Target, an MftR C-terminal domain-containing protein: MDTNPTALLLDLAARAQDLSDRDALQDVLATGHRAWCEGVADVQSGIRREVANLSDTQLAERCSAVGAPWEPGMTRGEAVSALAFAIWEAAPAAMAYTELEERAALFGVCLLGEELL

Starting nanobody (VHH): QWQLVESGGGLVQAGGSLRLSCTASGFTSSINVMGWYRQTAGNEREWVAFIFRRGRAGHADSVKGRFTISRDNAKNTVYLQMNSLKPEDTAVYYCAAGRFLFAFGPYPDLLYWGQGTPVTVSS

A model of the two together, with the target as the first chain:
Amino acid sequence: MDTNPTALLLDLAARAQDLSDRDALQDVLATGHRAWCEGVADVQSGIRREVANLSDTQLAERCSAVGAPWEPGMTRGEAVSALAFAIWEAAPAAMAYTELEERAALFGVCLLGEELL
Amino acid sequence: QWQLVESGGGLVQAGGSLRLSCTASGFTSSINVMGWYRQTAGNEREWVAFIFRRGRAGHADSVKGRFTISRDNAKNTVYLQMNSLKPEDTAVYYCAAGRFLFAFGPYPDLLYWGQGTPVTVSS
């Protein structure tokens, strides 16, 4: 995938606002879902590099700062994943995906995971 | 700090009606989708209905025409009106909330869950 997931999601959400054809909305939604998954994976990779040399205490402070506190029973890996999801979900591109979902749903196109309803 | 508070379950005769409620409070992030799942003993949770913040909704085929999801944004509450109830609707009903509709499929870890409210439909 050569296209930046953020740029692609913003473009798909904007394009979807002019679409009313079910097949076109299905394609845009499926592409958007794939880009969403790639975007969170990119954030996960960046976060793993950022925190590689942090102590658990320093990582917990980082997690708390974004509202994804390290809960009792979590492994370090689980805490890093939660941190990455919190960061990605706050990003404009991830929020644009909600607009894409809502537009598609207006025309009866809904995706639960990868399954069309 | 966040809560999903469910109510409205109970015992009802076949053909009867119930209305479930779920009130969301204390969330620091946006909740864009709310909905209902149900679970019978020995089975995985099954989605029943969802509703977007803006009101667009969907229902599982097994409940279309009998169940209606709705929301009151001023109260931050969603409702599931269940009519023409059948014994096979017997289950624990769970309120769920999240940012994205796609999570209501294979991504339950992206959802916030209520504790569940039992519904029993007798013959």
């Amino acid at each position: 995938m050569d296209t930046n997931p953020t740029a692609l999601l913003l473009d798909l959400a904007a394009r979807a606002q002019d679409l009313s054809d079910r097949d076109a909305l299905q394609d845009v939604l499926a592409t958007g879902h794939r880009a969403w998954c790639e975007g969170v994976a990119d954030v996960q990779s960046g976060i793993r590099r950022e925190v590689a040399n942090l102590s658990d205490t320093q990582l917990a402070e980082r997690c708390s700062a974004v509202g994804a506190p390290w809960e009792p029973g979590m492994t370090r890996g689980e805490a890093v994943s939660a941190l990455a999801f919190a960061i990605w979900e706050a990003a404009p591109a991830a929020m644009a995906y909600t607009e894409l979902e809502e537009r598609a749903a207006l025309f009866g196109v809904c995706l639960l995971g990868e399954e069309l309803l | 700090q966040w809560q999903l508070v469910e109510s409205g379950g109970g015992l009802v005769q076949a053909g009867g009606s119930l209305r479930l409620s779920c009130t969301a409070s204390g969330f620091t992030s946006s909740i864009n989708v709310m909905g209902w799942y149900r679970q019978t003993a020995g089975n995985e949770r099954e989605w029943v209905a969802f509703i977007f913040r803006r009101g667009r909704a969907g229902h599982a085929d097994s409940v279309k025409g009998r169940f209606t999801i709705s929301r009151d944004n001023a109260k931050n509450t969603v409702y599931l009106q269940m009519n023409s109830l059948k014994p096979e609707d017997t289950a624990v009903y769970y309120c769920a909330a999240g940012r994205f509709l796609f999570a209501f499929g294979p991504y339950p870890d992206l959802l916030y869950w209520g504790q569940g409210t039992p519904v029993t439909v007798s013959s």

The site on the target comprised helical residues H33, W36, C37, F85, W88, E89, A94, M95, Y97, T98, E101, E102, A105 and L106, together with loop residues C110, L112 and E114 to L117. It thus mixed aromatic and aliphatic side chains with acidic ones. All structures were computer models, and the effects on binding were predicted from them rather than measured.

Each candidate carried a replacement in the parent sequence, meaning the best nanobody design up to that point. Numbering is sequential along each chain and follows no antibody scheme.

## Candidate 1: F104→Y

F104→Y added a hydroxyl to an aromatic ring in CDR3. The starting nanobody could not be placed reliably on the target, so the contacts of F104, like those of all its residues, were unknown. Predicted affinity fell. The candidate's placement was also uncertain, although the result may reflect a preference for a wholly nonpolar ring.

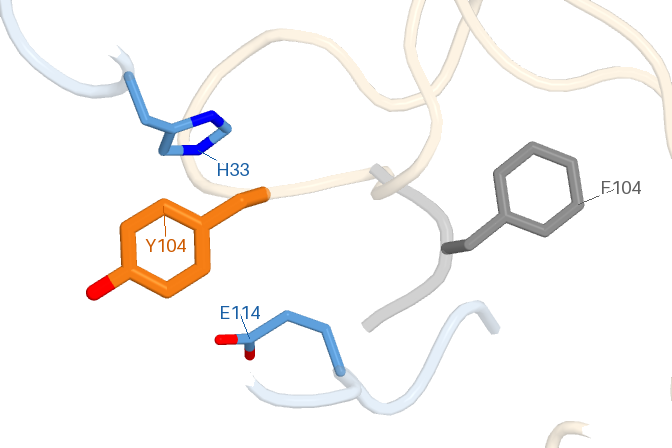
F104→Y near target H33 and E114, with the parent laid onto the candidate's pose; the old side chain is gray, the new one orange and target residues blue. Here and below, any dashes link polar atoms that lie close in one sampled model; the text goes by what most predictions agree on, which may be fewer bonds.

## Candidate 2: R99→K

In CDR3, R99→K kept the positive charge while exchanging a guanidinium group, whose partners were unknown, for an amine. Predicted affinity was essentially unchanged, and arginine was retained. K99 made only glancing contact with target E89, T98 and E101, probably too little to offer an advantage.

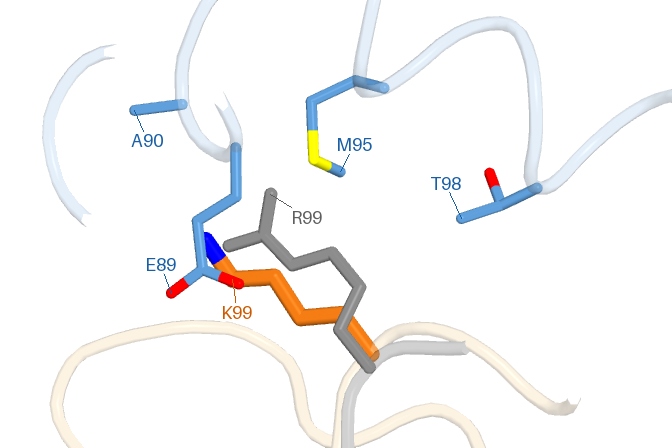
R99→K shown with target E89, A90, M95 and T98.

## Candidate 3: F100→T

F100→T put a small, branched, polar side chain in place of a CDR3 phenylalanine with undefined contacts. The calculation disfavored it. No reliable binding geometry emerged, but threonine offers much less surface for burial than a phenyl ring, which may account for the loss.

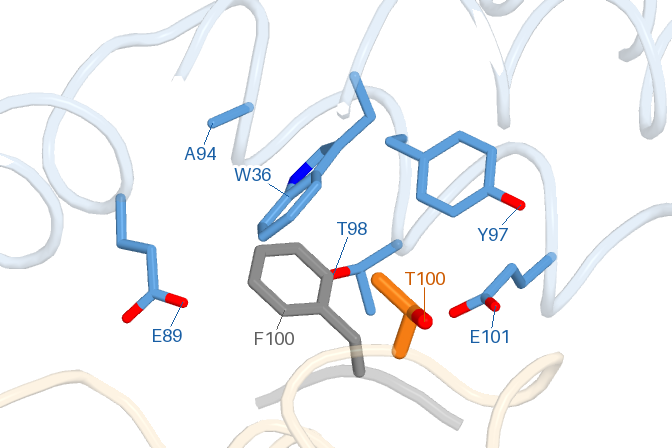
F100→T among target W36, E89, A94, Y97, T98 and E101.

## Candidate 4: F100→E

F100→E exchanged the same ring for a flexible acidic side chain. Predicted binding was weaker, and the complex remained unresolved. Together with the threonine result, this suggested a need for aromatic bulk at position 100; a negative charge may also have been unwelcome at a glutamate-rich site.

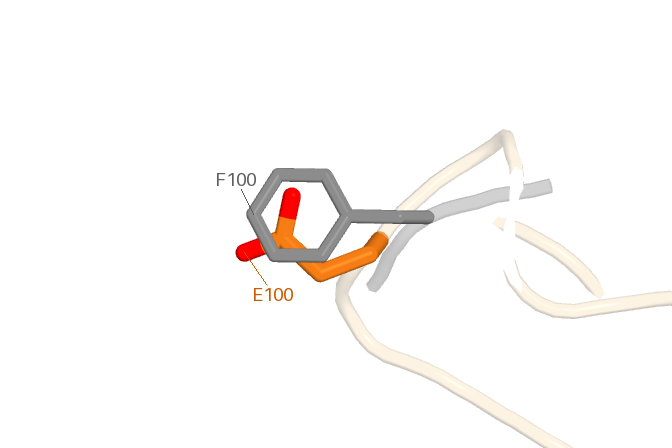
F100→E with the parent laid onto the candidate's pose and no target residue near enough to draw.

## Candidate 5: F52→D

F52→D introduced a short acidic side chain into CDR2, where the phenylalanine had no assignable partners. The replacement was expected to reduce affinity. The model supplied no dependable contacts, so lost hydrophobic surface and repulsion from target glutamates both remained possible causes.

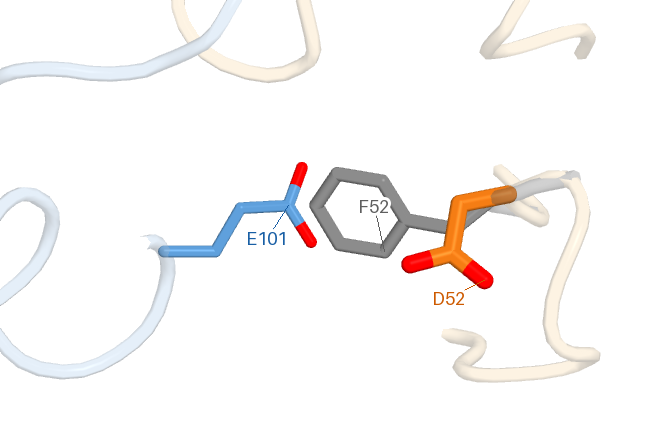
F52→D beside target E101, with the parent superimposed on the candidate's pose.

## Candidate 6: N32→S

N32→S shortened a polar CDR1 residue whose surroundings on the target were undetermined. The calculation was indifferent to the change, and the parent sequence stood. The candidate's orientation was still unsettled; one small, neutral hydrogen-bonding group apparently served as well as another.

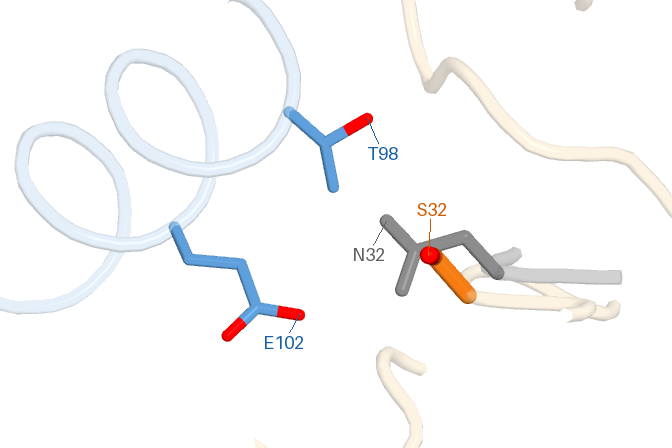
N32→S shown with target T98 and E102.

## Candidate 7: L110→Y

Near the end of CDR3, L110→Y replaced a leucine of unknown contacts with a larger, aromatic side chain. Predicted binding stayed about level, so leucine was kept. No trustworthy interface was obtained, but the position seemed to tolerate the added bulk.

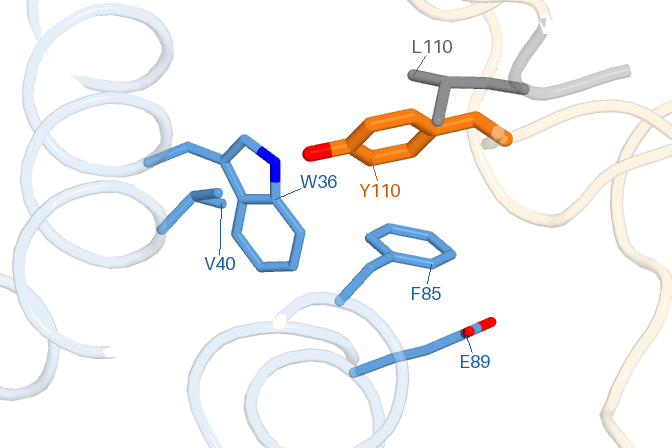
L110→Y with target W36, V40, F85 and E89.

## Candidate 8: N32→H

N32→H placed an imidazole ring at the CDR1 position where asparagine had no established partner. Predicted affinity hardly moved, and the replacement was not adopted. Contacts again could not be assigned. Since smaller and larger polar residues were both neutral, this side chain probably contributed little in the starting background.

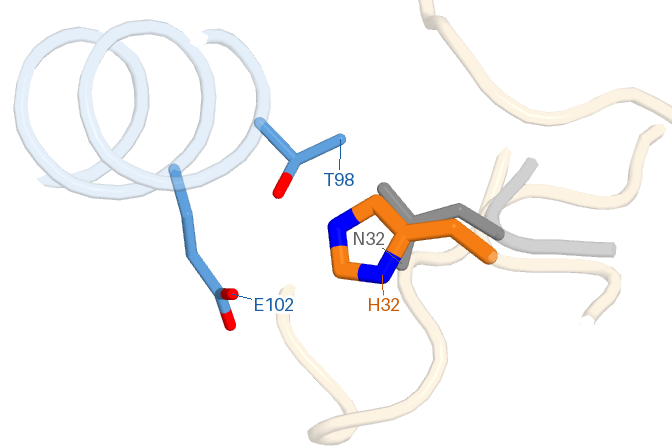
N32→H alongside target T98 and E102.

## Candidate 9: F104→V

F104→V kept this CDR3 position hydrophobic but removed the ring, whose contacts were still undefined. The candidate was disfavored by the calculation and had no dependable placement. Read alongside the tyrosine result, this suggested that both the size and the nonpolar character of phenylalanine mattered.

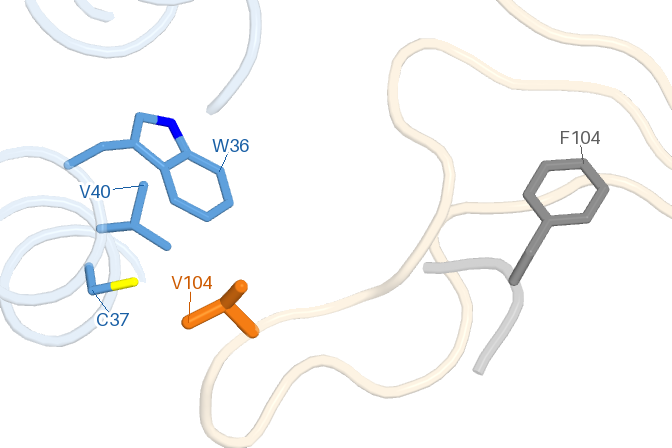
F104→V near target W36, C37 and V40, with the parent overlaid on the candidate's pose.

## Candidate 10: L101→H

L101→H exchanged an aliphatic CDR3 residue, with no known target neighbors, for a polar ring. Predicted affinity dropped. The interface was too uncertain to explain why, although histidine is generally more costly to bury than leucine unless its nitrogens find hydrogen-bond partners.

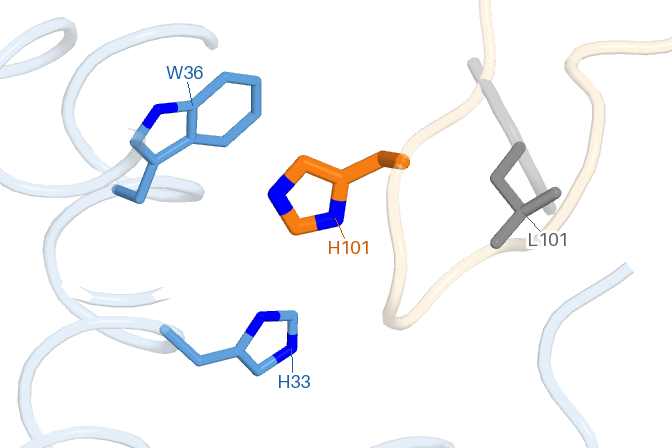
L101→H near target H33 and W36, with the parent laid onto the candidate's pose.

## Candidate 11: F50→S

At the start of CDR2, F50→S reduced a bulky ring of undetermined contacts to a small polar group. Predicted binding weakened, leaving the starting design as the parent sequence. No clear pose resulted. The ring may have been needed either to meet the target or to support the neighboring binder loops.

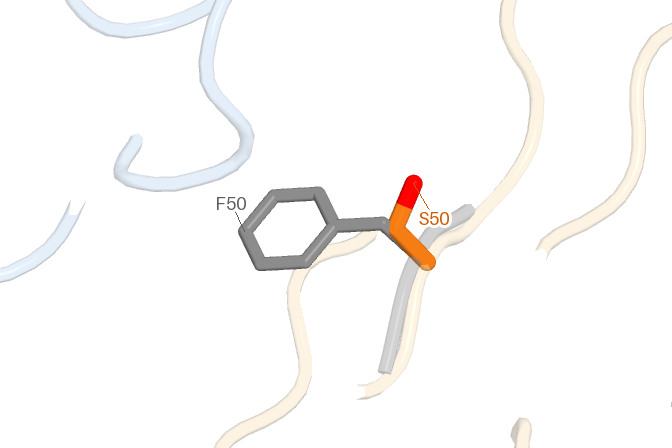
F50→S with the parent superimposed on the candidate's pose and no target residue within drawing range.

## Candidate 12: R56→I

R56→I replaced a long, charged CDR2 side chain, whose contacts were unresolved, with a compact hydrophobic one. Predicted affinity rose, and the candidate became the parent sequence.

The model now gave a defined interface, in which I56 rested against target E102, A105 and L106. These residues lay on one face of a helix, where alanine, leucine and the methylene groups of glutamate could form a nonpolar patch. Isoleucine probably suited that patch better than a flexible, strongly hydrated arginine, even though the site as a whole was acidic.

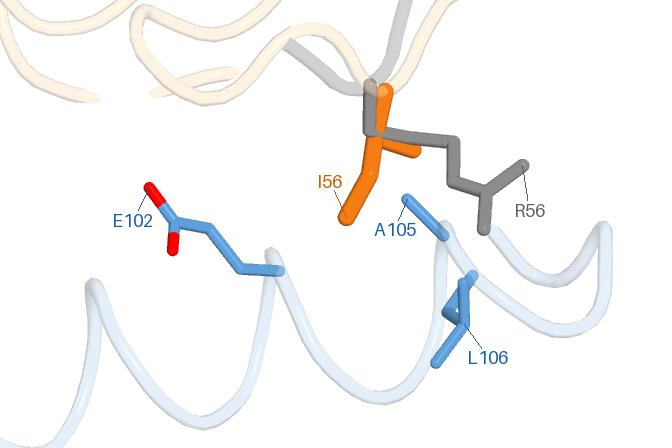
R56→I with target E102, A105 and L106.

## Candidate 13: F104→E

F104→E put a carboxylate at a CDR3 position where, in the new parent sequence, the ring lay against target L112. Predicted affinity fell sharply, and the nanobody could no longer be positioned with confidence. A charged group is a poor partner for leucine and is costly to strip of water. The need for a large nonpolar contact would also fit the earlier losses with tyrosine and valine.

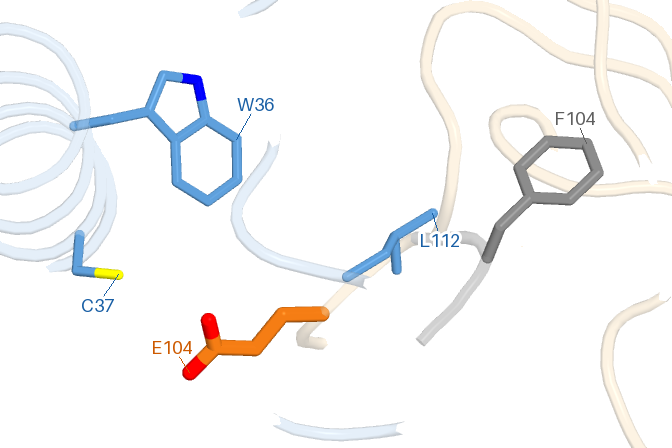
F104→E near target W36, C37 and L112, with the candidate laid onto the parent's pose.

## Candidate 14: F100→Y

F100→Y added a hydroxyl to the CDR3 ring that sat against target W36, A94 and Y97. The replacement was expected to enhance affinity and was carried forward with I56.

Y100 formed hydrogen bonds to target W36 and E89 and was in close contact with target W36, E89, Y97 and T98. Next to it, binder R99 gained a salt bridge to target E89. Tyrosine probably benefited from retaining the aromatic surface that threonine and glutamate lacked while reaching nearby polar groups. Its hydroxyl can both accept a hydrogen bond from an indole and donate one to a carboxylate.

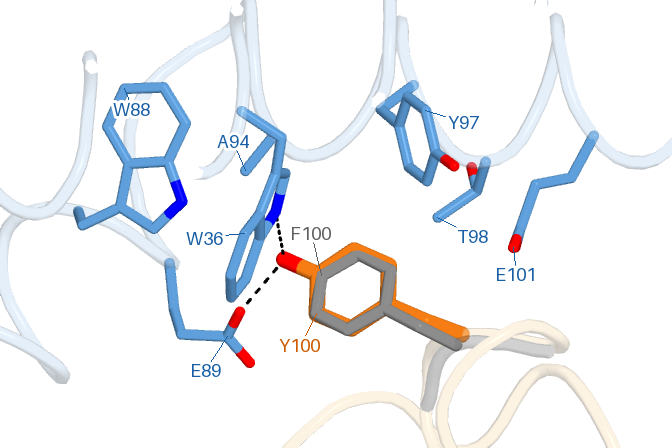
F100→Y among target W36, W88, E89, A94, Y97, T98 and E101.

## Candidate 15: R99→K

R99→K recurred, this time in the R56→I + F100→Y background. Here the CDR3 arginine formed a salt bridge with target E89, hydrogen-bonded to that residue's backbone and lay against target E89 and A94. Predicted binding was weaker, and R99 stayed.

K99 kept the backbone hydrogen bond and leaned on target T98, but the salt bridge disappeared, as did the hydrogen bond from binder Y100 to target E89. The broad guanidinium group seemed better able to sustain this network than a lysine amine. The same replacement may have been neutral earlier because the network had not yet formed.

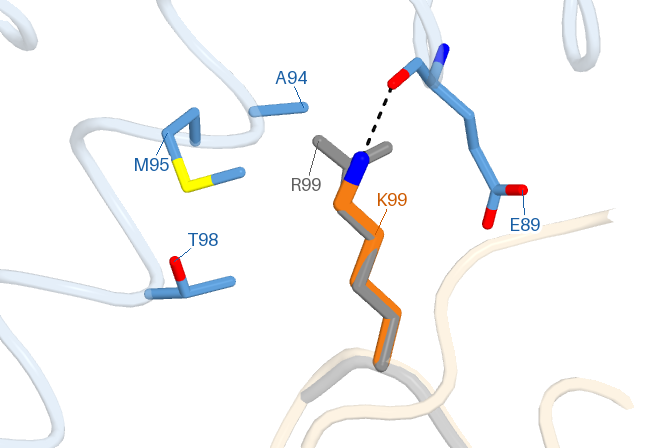
R99→K with target E89, A94, M95 and T98.

## Candidate 16: G105→V

G105→V added a branched side chain to a CDR3 glycine that only grazed target L112. The calculation disfavored the candidate. V105 made hydrophobic contact with target L112 and L116, but binder Y107 lost its packing against target H33. Valine permits fewer backbone conformations than glycine, so the local gain may have come at the expense of the loop's overall fit.

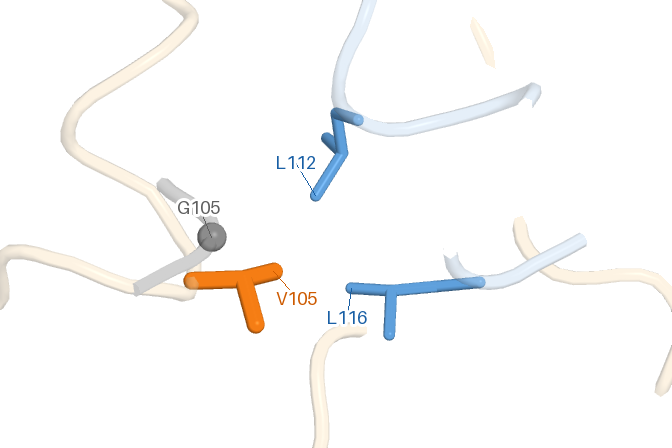
G105→V beside target L112 and L116.

## Candidate 17: F50→L

F50→L substituted a smaller aliphatic group for a CDR2 ring that had no persistent target contact in this parent sequence. Predicted affinity declined.

L50 merely brushed target L116, and the nanobody shifted on the target. Binder Y100 lost both its hydrogen bond and its packing with target E89, while binder F104 came away from target L112. Taken with the serine result, this suggested that the F50 ring helped to position the binding loops, a role that hydrophobicity alone could not fill.

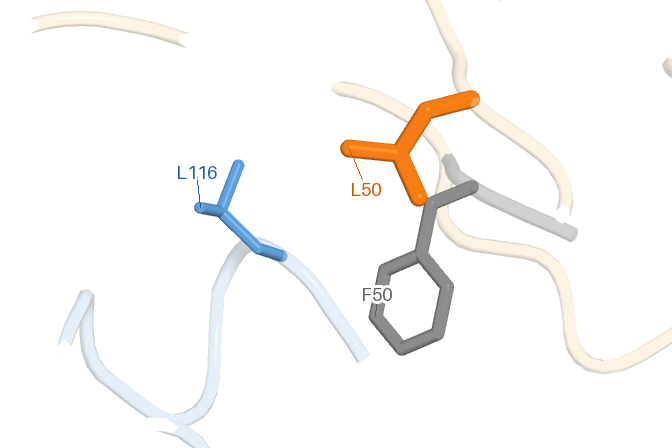
F50→L shown with target L116.

## Candidate 18: P106→G

P106→G exchanged a rigid CDR3 proline, which made no lasting contact with the target, for the most flexible residue. Predicted binding was stronger, and G106 joined I56 and Y100 in the parent sequence.

The glycine had no regular target partner either, but neighboring binder Y107 gained a hydrogen bond to target H33. Binder framework residue D61 also gained a backbone hydrogen bond with target E114, although this brought their negative charges close together. The benefit was probably indirect, with release of the proline constraint allowing CDR3 and the framework to settle differently against the target.

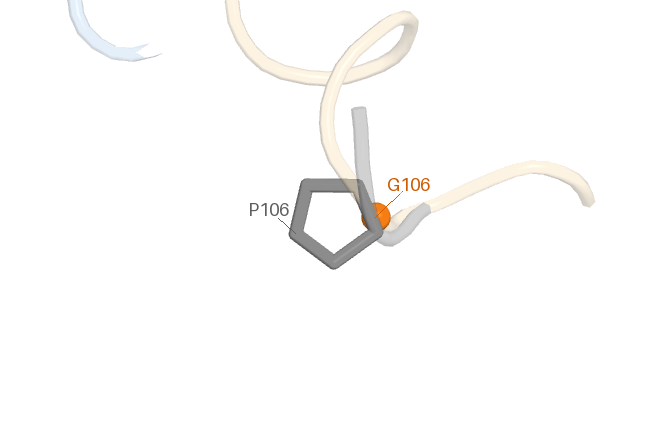
P106→G, with no target residue close enough to be drawn.

## Candidate 19: F102→Y

F102→Y added a hydroxyl to a CDR3 residue whose ring nestled against target H33, W36 and Y97 and whose backbone hydrogen-bonded to target E101. The replacement was expected to reduce affinity and was not kept.

Y102 preserved those contacts and added a hydrogen bond to target W36. Elsewhere, binder F50 lost its packing against target L116, and binder D61 lost both its hydrogen bond and its like-charge proximity to target E114. Accommodating the hydroxyl may have loosened the fit along the target loop, though the local contacts alone did not explain the result.

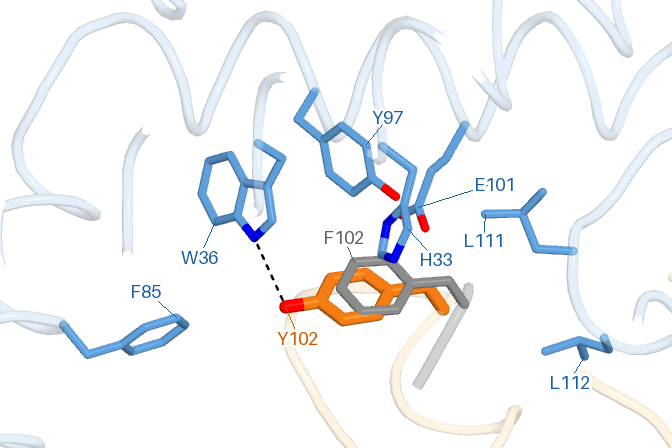
F102→Y among target H33, W36, F85, Y97, E101, L111 and L112.

## Resulting design and interface preferences

The best design overall carried R56→I + F100→Y + P106→G: QWQLVESGGGLVQAGGSLRLSCTASGFTSSINVMGWYRQTAGNEREWVAFIFRRGIAGHADSVKGRFTISRDNAKNTVYLQMNSLKPEDTAVYYCAAGRYLFAFGGYPDLLYWGQGTPVTVSS

Its predicted binding was far stronger than that of the starting nanobody, and its interface was modelled with moderate confidence.

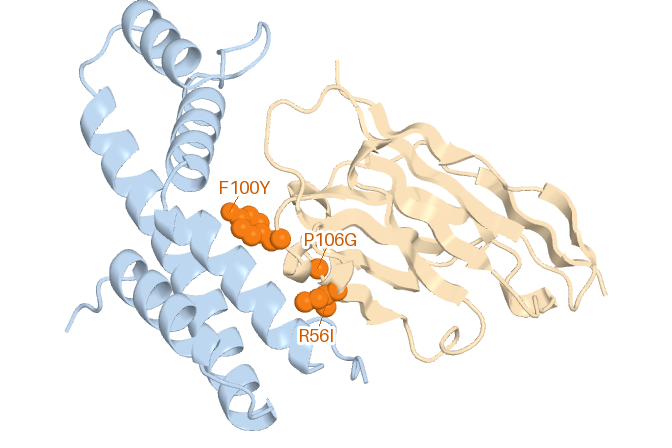
The whole final complex, with the target in pale blue, the binder in pale orange and side chains that differ from the start as orange spheres.

CDR3 carried much of the modelled interface. Binder Y100 and F102 met the aromatic surface around target W36 and Y97, while binder R99 and Y100 engaged target E89. The backbones of binder L101 and F102 hydrogen-bonded to target E101, and binder Y107 and L110 reached target H33 and F85, respectively. Binder W47, F50, L101 and F104 gathered around target L112. From CDR2, F52 and I56 covered the target helix around A105, and binder R54 formed a salt bridge with target E102. Binder W47, R54 and Y107 were never varied, so their roles rested on modelled contacts alone.

For a binder to this target, the predictions favored a compact hydrophobic residue at position 56, arginine at 99 paired with tyrosine at 100, leucine at 101, phenylalanine at 50, 52, 102 and 104, and glycine at 105 and 106. Positions 32 and 110 appeared tolerant, though they were examined only while the pose was uncertain. The predictions argued against acidic residues at 52, 100 and 104, smaller side chains at 50, 100 and 104, histidine at 101 and branched bulk at 105. An added ring hydroxyl was favored at 100, where it joined the polar network around target E89, and disfavored at 102 and 104.